# Antibody mutations at the interface with a DUF3572 protein

The target is a DUF3572 domain-containing protein from Methylobacterium.

Target sequence: MKRKSQSFTRGKAPRGGIPGRAEAEALAGAVFGFVTGDPARLMRFMDHAGLSPASLREAAESPDLLVGLLDHVVSDEELLLACAEAIGEAPERITLAWRRLGPPEPESFGA

Starting antibody Fv, numbered sequentially along each chain: VH: QVQLVQSGAEVKKPGASVKVSCKAFGYTFTKGAIHWVRQAPGQGLEWVGWILIKYNGANYAQKFQGRVTMTRDTSISTAYMELSRLRSDDTAVYYCARSKVFLFYFDIWGQGTMVTVSS VL: DIQMTQSPSSVSASVGDRVTIACRASESILDFLNWYQQRPGKAPQLLIYAASTLQSGVPSRFSGSGSGTDFTLTINSLQPEDFATYYCQQGIFSLTTFGGGTKLEIK

This is the structural model for those sequences.
């Protein structure tokens, strides 16, 4: 079984807590490699995000593309667990990276 | 003038390591990726790997897993490729190349760095 | 990994000829196919991206076509500077791959 060959930089983050921005960005880079390194995963992401080849090229330098990749992975439990295994991280750290890099969560006060 | 300028030729013995540099000029270095592509004498182009500059995330071709490390220093707009445990079939010209999009076409190439591995 | 098969491996032609070079991907790569020209002793240069879009400064005698798995580079009315090696490359996946190359030689 040699499927864990994705060679992204392994972070040495402390356990617990929310990853800092730099850690979250490194996790996002690893998730990017996981999704874009497999044809089926990339095609499903493009479908999820409503992207054509042309619009993907237009979005490629946008930080929104990376946040969209994270959203896609976090929204699909099977994909999230596969990604976590492939990059050697806890699934919760991927979810926390998504929260760090995405828009601020619209929490309800007084609700 | 967008360009990539690489370090000079290297001669190494088997078992040694080599570190090649690639300095970027004329564009925002943190936007995009630097790829490394090699070409053995008389042979075709072989992709070695890439690094997403902003995120310091790297991915390598299976053949090079465990022997190659790609890094960068954003303060001097420079990417690096280090290849260890060199052997004679690592003799090649090593190119760096820029990708303008994550989905990788290489619009700017460095001039190449000859790495010769011989006893 | 996606394998890129390029044919022919070499071709001899004369100035003024029309040459066609084929590239096949082992799986669909949509239109994410790029073409490069490499003159002897020089770094490769991008000719075409997105299967058919010419890079800035590339002469109109070059054209690309195809989508999915089958792609073609065509050079109309060959010029002396066109004698070089040509590579296709899939650019959709982070583990990108090159074709084996086609050497275009003067007859």
């Amino acid at each position: 079984m040699k499927r864990k060959s994705q060679s992204f930089t392994r972070g040495k983050a402390p356990r617990g807590g929310i990853p800092g921005r730099a850690e979250a960005e490194a996790l996002a880079g690893a998730v990017f490699g996981f999704v874009t390194g497999d044809p089926a995963r990339l095609m499903r992401f493009m479908d999820h995000a409503g992207l054509s080849p042309a619009s993907l090229r237009e979005a490629a330098e946008s930080p929104d593309l990376l946040v969209g990749l994270l959203d896609h992975v976090v929204s699909d439990e099977e994909l999230l667990l596969a990604c976590a295994e492939a990059i050697g991280e806890a699934p919760e750290r991927i979810t926390l990276a998504w929260r760090r890099l995405g828009p601020p969560e619209p929490e309800s006060f007084g609700a | 003038q967008v360009q990539l300028v690489q370090s000079g030729a290297e001669v190494k013995k088997p078992g040694a390591s080599v570190k090649v540099s690639c300095k970027a000029f004329g564009y925002t270095f943190t936007k995009g990726a630097i790829h490394w592509v090699r070409q053995a004498p008389g042979q075709g182009l072989e992709w070695v790997g890439w690094i997403l500059i902003k995120y310091n995330g790297a991915n390598y071709a299976q053949k090079f897993q465990g022997r190659v490390t790609m890094t960068r220093d954003t303060s001097i707009s420079t990417a690096y490729m280090e290849l260890s445990r060199l052997r004679s079939d690592d003799t090649a010209v090593y190119y760096c190349a820029r990708s303008k999009v994550f989905l990788f076409y290489f619009d700017i190439w460095g001039q190449g760095t000859m790495v010769t591995v011989s006893s | 990994d996606i394998q890129m098969t390029q044919s022919p491996s070499s071709v001899s032609a004369s100035v003024g000829d029309r040459v066609t070079i084929a590239c096949r991907a082992s799986e669909s790569i949509l239109d994410f196919l790029n073409w490069y020209q490499q003159r002897p002793g020089k770094a490769p240069q991008l000719l075409i991206y997105a299967a058919s879009t010419l890079q800035s400064g590339v002469p109109s005698r070059f054209s690309g076509s195809g989508s999915g798995t089958d792609f073609t580079l065509t050079i109309n009315s060959l010029q002396p500077e066109d004698f070089a090696t040509y590579y296709c490359q899939q650019g959709i996946f982070s583990l990108t791959t090159f074709g084996g190359g086609t050497k275009l030689e003067i007859k």

All structures and binding effects here are computed, not measured.

## Design 1: VL L30T

Can I order VL L30T without worrying about losing binding?

Prediction: No, binding likely drops. In the starting design, VL L30 in CDR-L1 rests against target M43 and P53. Threonine is shorter and more polar, so it probably suits this nonpolar patch less well, although the mutant cannot be placed reliably on the target. The starting design remains the current lead.

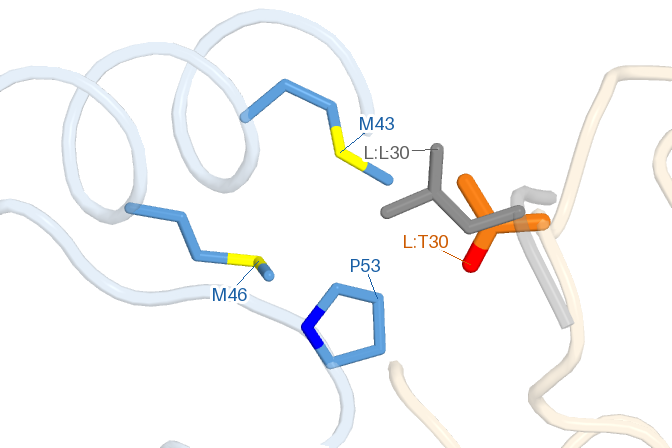
VL L30T near target M43, M46 and P53, with the old side chain gray, the new one orange and target residues blue. Each close-up shows one of several predicted models, with close polar atoms joined by dashes; the text counts only contacts that most of the models share.

## Design 2: VL F32N

Is complex formation favoured or disfavoured by VL F32N?

Prediction: Strongly disfavoured. The ring of VL F32 in CDR-L1 lies against target P53 and R57. The mutant has no dependable structure, but a small amide seems unlikely to replace that broad packing surface. The current lead keeps phenylalanine.

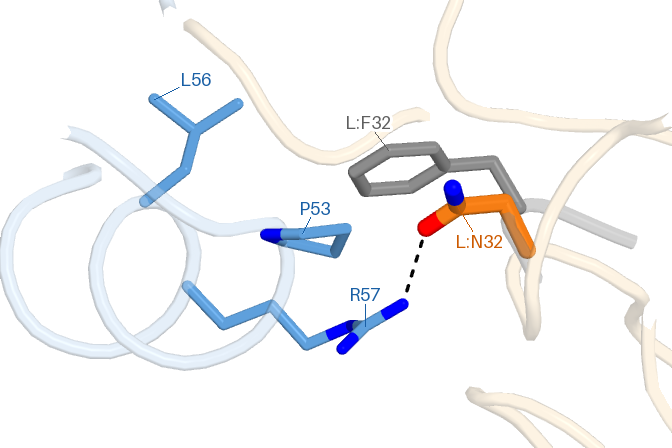
VL F32N with target P53, L56 and R57.

## Design 3: VH L103W

Is it correct to say that VH L103W outperforms the current lead in binding the target?

Prediction: Incorrect; it is expected to underperform. VH L103 in CDR-H3 contacts target L56. Tryptophan is also hydrophobic but may be too bulky beside this helix, though its position is too uncertain to confirm a clash. Leucine stays.

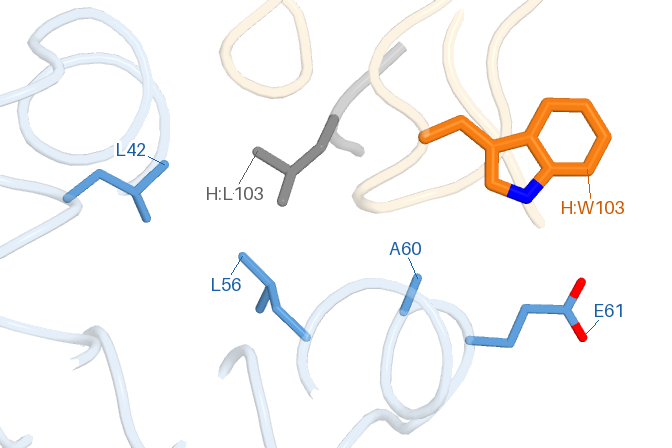
VH L103W with target L42, L56, A60 and E61.

## Design 4: VH G57H

If the binder carried VH G57H, would its binding get stronger?

Prediction: Yes, it should get stronger. VH G57 in CDR-H2 makes no consistent contact, whereas histidine reaches target G29 and A30. These small residues probably leave an exposed stretch of helix that a flat ring can cover. VH G57H joins the current lead.

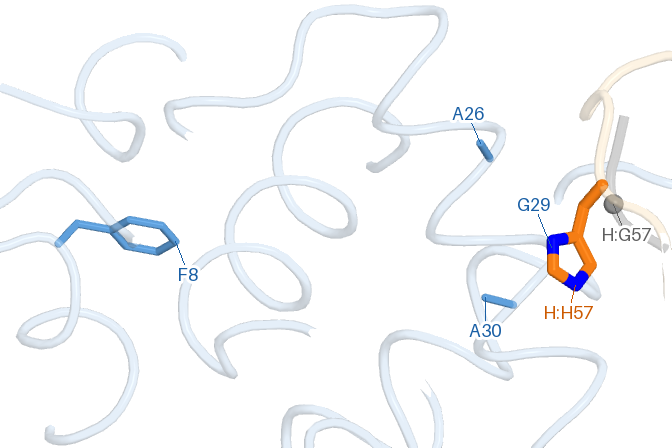
VH G57H with target F8, A26, G29 and A30.

## Design 5: VH L52N/VL I92Q

Can I order VH L52N/VL I92Q without risking a loss of binding?

Prediction: No, binding likely drops sharply. VH L52 in CDR-H2 meets target F32, and VL I92 in CDR-L3 meets target L42. Polar amides are plausibly poor partners for these hydrophobic residues. However, the mutant's binding mode is unresolved, and neither mutation can be blamed alone. Neither is kept.

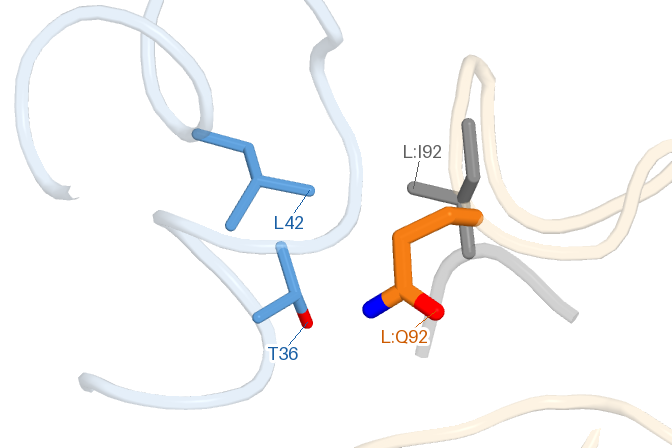
VL I92Q with target T36 and L42.

## Design 6: VH F102R/VL L30I

Does VH F102R/VL L30I favour or disfavour complex formation?

Prediction: It strongly disfavours it. In the current lead, VH F102 in CDR-H3 nestles among target F32, L56, A60, L65 and L69, while VL L30 touches target M43, M46 and P53. Burying arginine's charge in that hydrophobic pocket could be costly, and isoleucine's different branching could disturb the second patch. The pair gives no reliable structure, and the two effects cannot be separated. The current lead is unchanged.

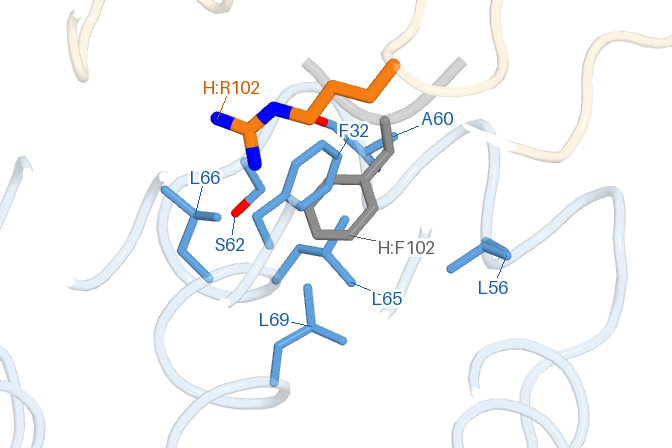
VH F102R with target F32, L56, A60, L65 and L69.

## Design 7: VL S28E/VL F32Q

Is it correct that VL S28E/VL F32Q outperforms the current lead?

Prediction: Incorrect; it should underperform by a wide margin. In CDR-L1, VL S28 only grazes target M43, while VL F32 leans on target P53 and R57. Where the replacements sit is uncertain. The result echoes VL F32N and suggests that an amide cannot stand in for the ring, although the new glutamate may also contribute. Both mutations are dropped.

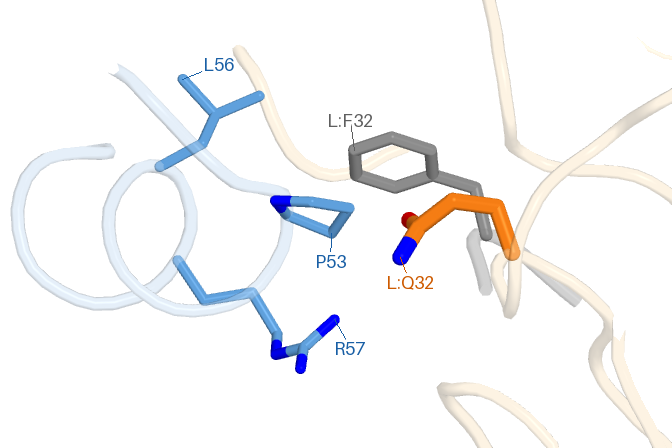
VL F32Q with target P53, L56 and R57.

## Design 8: VH L52Y

If the binder carried VH L52Y, would it bind more strongly?

Prediction: No, binding is expected to weaken instead. Leucine packs against target F32, but tyrosine merely brushes target L66. In CDR-H3, VH K100 also loses contact with target A60, and VH L103 with target L56. The larger ring may fit poorly and shift the neighbouring loop. The current lead retains leucine.

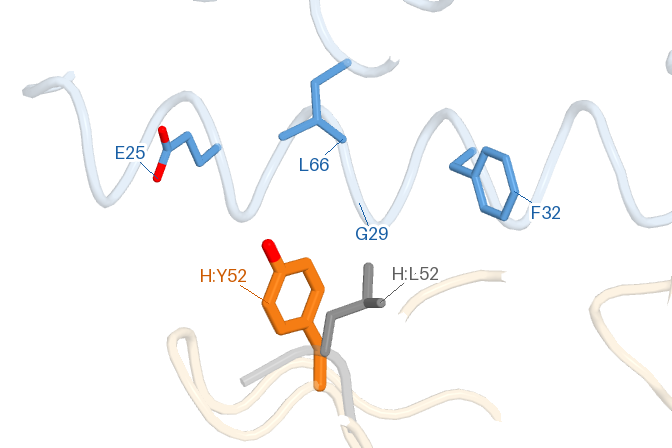
VH L52Y with target E25, G29, F32 and L66.

## Design 9: VH Y55M/VL I92F

Can I order VH Y55M/VL I92F without worrying about losing binding?

Prediction: Yes, binding should improve greatly. In CDR-H2, VH M55 keeps tyrosine's contacts with target E25 and L66 and adds A28 and G29. VL F92 keeps isoleucine's contact with target L42 and adds M43 and M46. Elsewhere, VH K54 gains packing and a salt bridge with target E25, while VH K100 parts from target A60, and VH F102 and L103 from target L56.

Flexible methionine may follow the helix more closely, and phenylalanine may cover more hydrophobic surface, but their individual shares are unknown. Both enter the current lead.

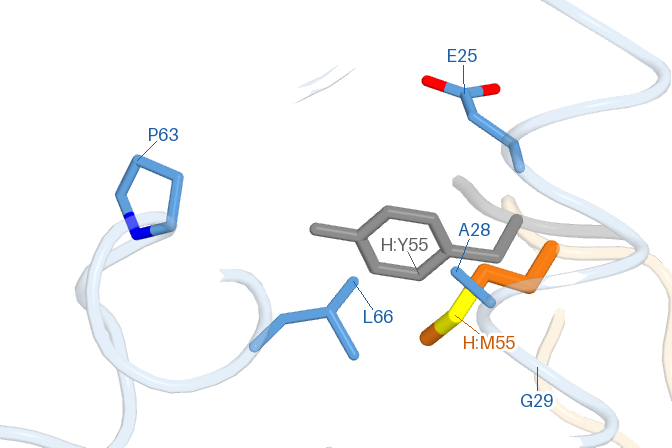
VH Y55M with target E25, A28, G29 and L66.

## Design 10: VL F93T

Is complex formation favoured or disfavoured by VL F93T?

Prediction: Favoured. In the current lead, VL F93 in CDR-L3 touches target G37 and P39, and threonine touches the same pair, so the contacts do not explain the gain. A compact, polar side chain may simply sit more easily beside the target's loop. VL F93T is carried forward.

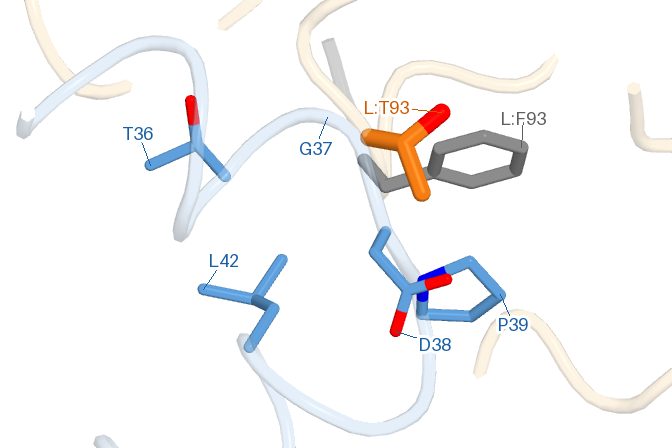
VL F93T with target T36, G37, D38, P39 and L42.

## Design 11: VL F32D/VL S94Y

Is it correct to say that VL F32D/VL S94Y outperforms the current lead?

Prediction: Incorrect; it likely underperforms. VL F32D trades packing against target P53 and L56 for a salt bridge with target R57. In CDR-L3, VL Y94 touches target G33, T36 and G37 and keeps the backbone-to-backbone hydrogen bond with T36, but lacks serine's other hydrogen bonds to T36 and G37. VH F104 gains contact with target T36, while VL I2 loses target P39 and VL D31 loses target P53.

The new contacts apparently fail to repay the lost ones, though either mutation could be responsible. Neither is adopted.

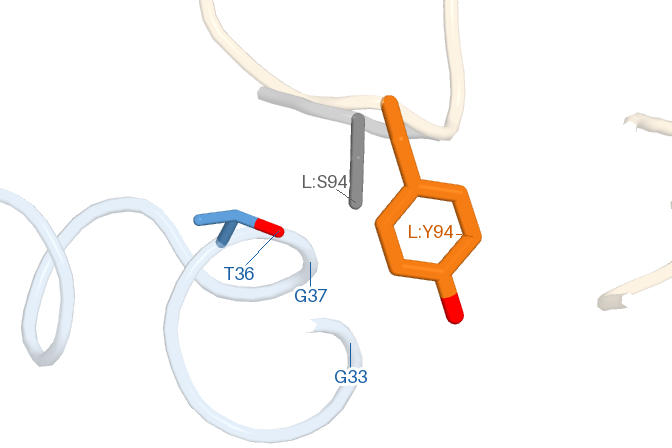
VL S94Y with target G33, T36 and G37.

## Design 12: VL E27S

Would binding get stronger if the binder carried VL E27S?

Prediction: No, it should stay about the same. VL E27 in CDR-L1 rests on target P39, whereas serine makes no lasting contact. This suggests that the glutamate's contact contributes little. The current lead keeps VL E27.

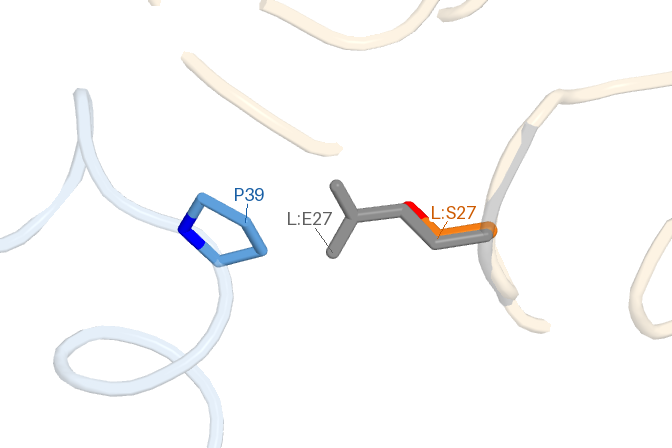
VL E27S with target P39.

## Design 13: VL D31I

Can I order VL D31I without putting binding at risk?

Prediction: No, binding likely falls steeply. VL D31 in CDR-L1 touches target P53 and forms a salt bridge with target R57. Isoleucine preserves only the P53 contact. VL T53 now packs against and hydrogen-bonds to target R57, and VH F102 reaches target A60, but these additions seem a poor substitute for the charge pair. Aspartate stays.

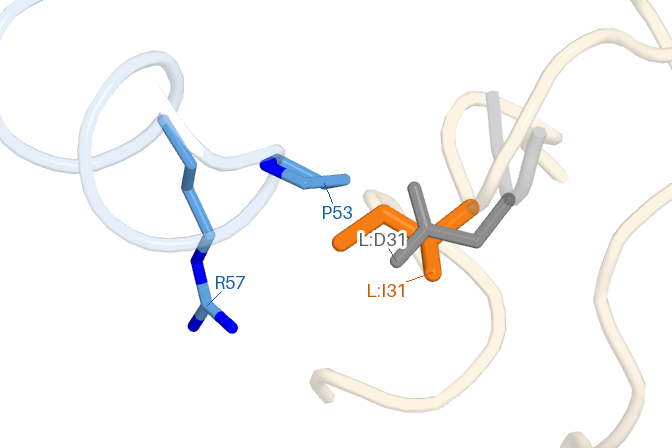
VL D31I with target P53 and R57.

## Design 14: VL T93S

Is complex formation favoured or disfavoured by VL T93S?

Prediction: Neither; formation is essentially unaffected. VL T93 lies against target G37 and P39, while serine instead hydrogen-bonds to the backbone of target T36 and G37. Both small hydroxyl side chains appear to suit this spot, through different contacts. The current lead keeps threonine.

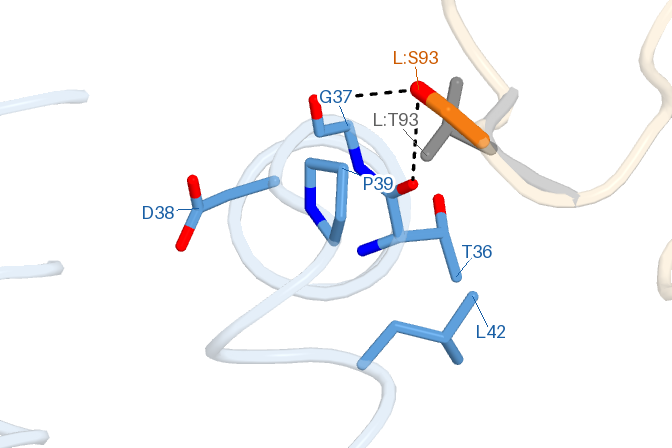
VL T93S with target T36, G37, D38, P39 and L42.

## Design 15: VH L103E/VL D31W

Is it correct that VH L103E/VL D31W outperforms the current lead?

Prediction: Incorrect; it is expected to underperform badly. In the current lead, VH L103 contacts target R57 and A60. Glutamate keeps only A60 and forms no salt bridge with the arginine. VL W31 still touches target P53 but loses aspartate's salt bridge to R57, and VL L30 and F32 both lose P53. VH F102 gains target A60, and VH K54 moves away from the like-charged target R21. Poorer engagement of target P53 and R57 is a plausible cause, but this pair alone cannot apportion it. Neither mutation is kept.

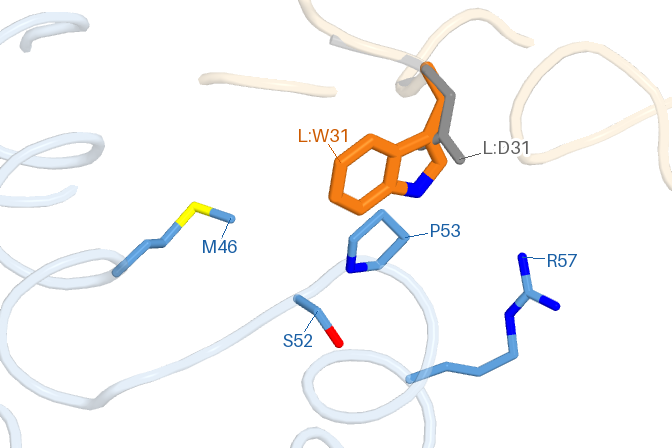
VL D31W with target M46, S52, P53 and R57.

## Design 16: VL D31W

If the binder carried VL D31W alone, would its binding get stronger?

Prediction: No, it should weaken greatly instead. Tryptophan again keeps target P53 and forfeits the salt bridge with target R57, and VL A50 also loses R57. VH K54 loses its packing against target E25 and its proximity to R21, while VH F102 gains target A60.

VL D31W is thus enough for a large predicted loss, which leaves the effect of VH L103E open. Together with VL D31I, it points to the salt bridge as the important feature. The current lead stands.

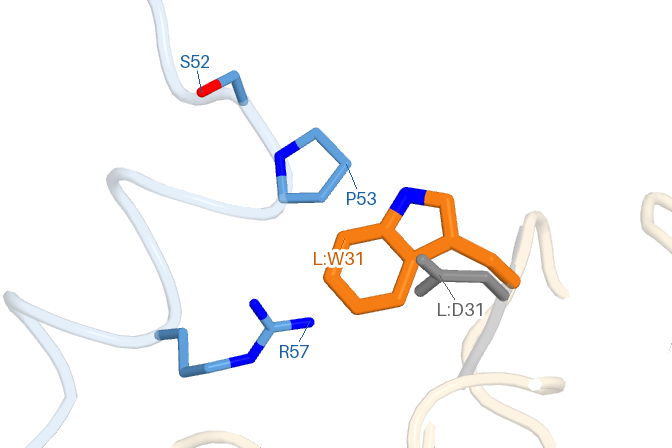
VL D31W with target S52, P53 and R57.

## VH Y55M/VH G57H/VL I92F/VL F93T together

The best design overall carries these four mutations. It has a confidently modelled interface and is predicted to bind far better than the starting design.

Final sequence: VH: QVQLVQSGAEVKKPGASVKVSCKAFGYTFTKGAIHWVRQAPGQGLEWVGWILIKMNHANYAQKFQGRVTMTRDTSISTAYMELSRLRSDDTAVYYCARSKVFLFYFDIWGQGTMVTVSS VL: DIQMTQSPSSVSASVGDRVTIACRASESILDFLNWYQQRPGKAPQLLIYAASTLQSGVPSRFSGSGSGTDFTLTINSLQPEDFATYYCQQGFTSLTTFGGGTKLEIK

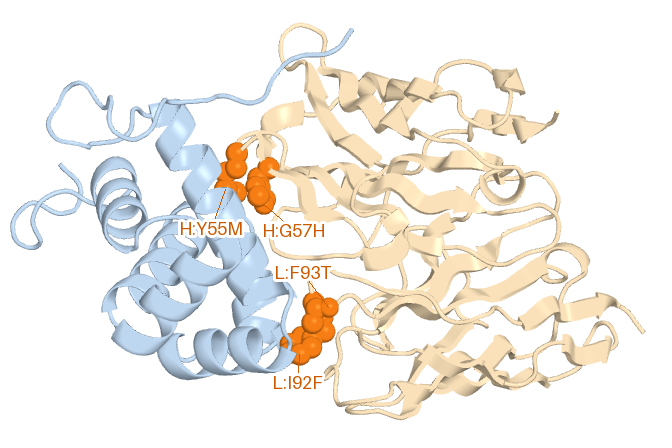
The whole final complex, with the target pale blue, the binder pale orange and side chains that differ from the start as orange spheres.

## What this target wants from a binder

The predictions favour well-fitted hydrophobic packing on the target's helices. VH F102 sits among target F32, L65, L66 and L69, and VH W50 and L52 also meet target F32. Leucine is preferred to the larger aromatics tried at VH 52 and 103. Histidine at VH 57 covers target G29 and A30, and VH M55 with VL F92 is favoured as a pair, extending contact around target A28 and M43, respectively.

In CDR-L1, the predictions favour leucine at VL 30 and phenylalanine at VL 32 around target P53, with aspartate at VL 31 to pair with target R57. Beside target T36 and G37, they favour a small hydroxyl side chain at VL 93 and, more tentatively, the hydrogen-bonding serine at VL 94. VL 27 tolerates serine.

The clearest changes to avoid are hydrophobic replacements for VL D31 and small polar replacements for VL L30 or F32. Polar or charged residues at VH 52, VH 102 and VL 92 also look unfavourable, although that evidence comes only from paired mutations.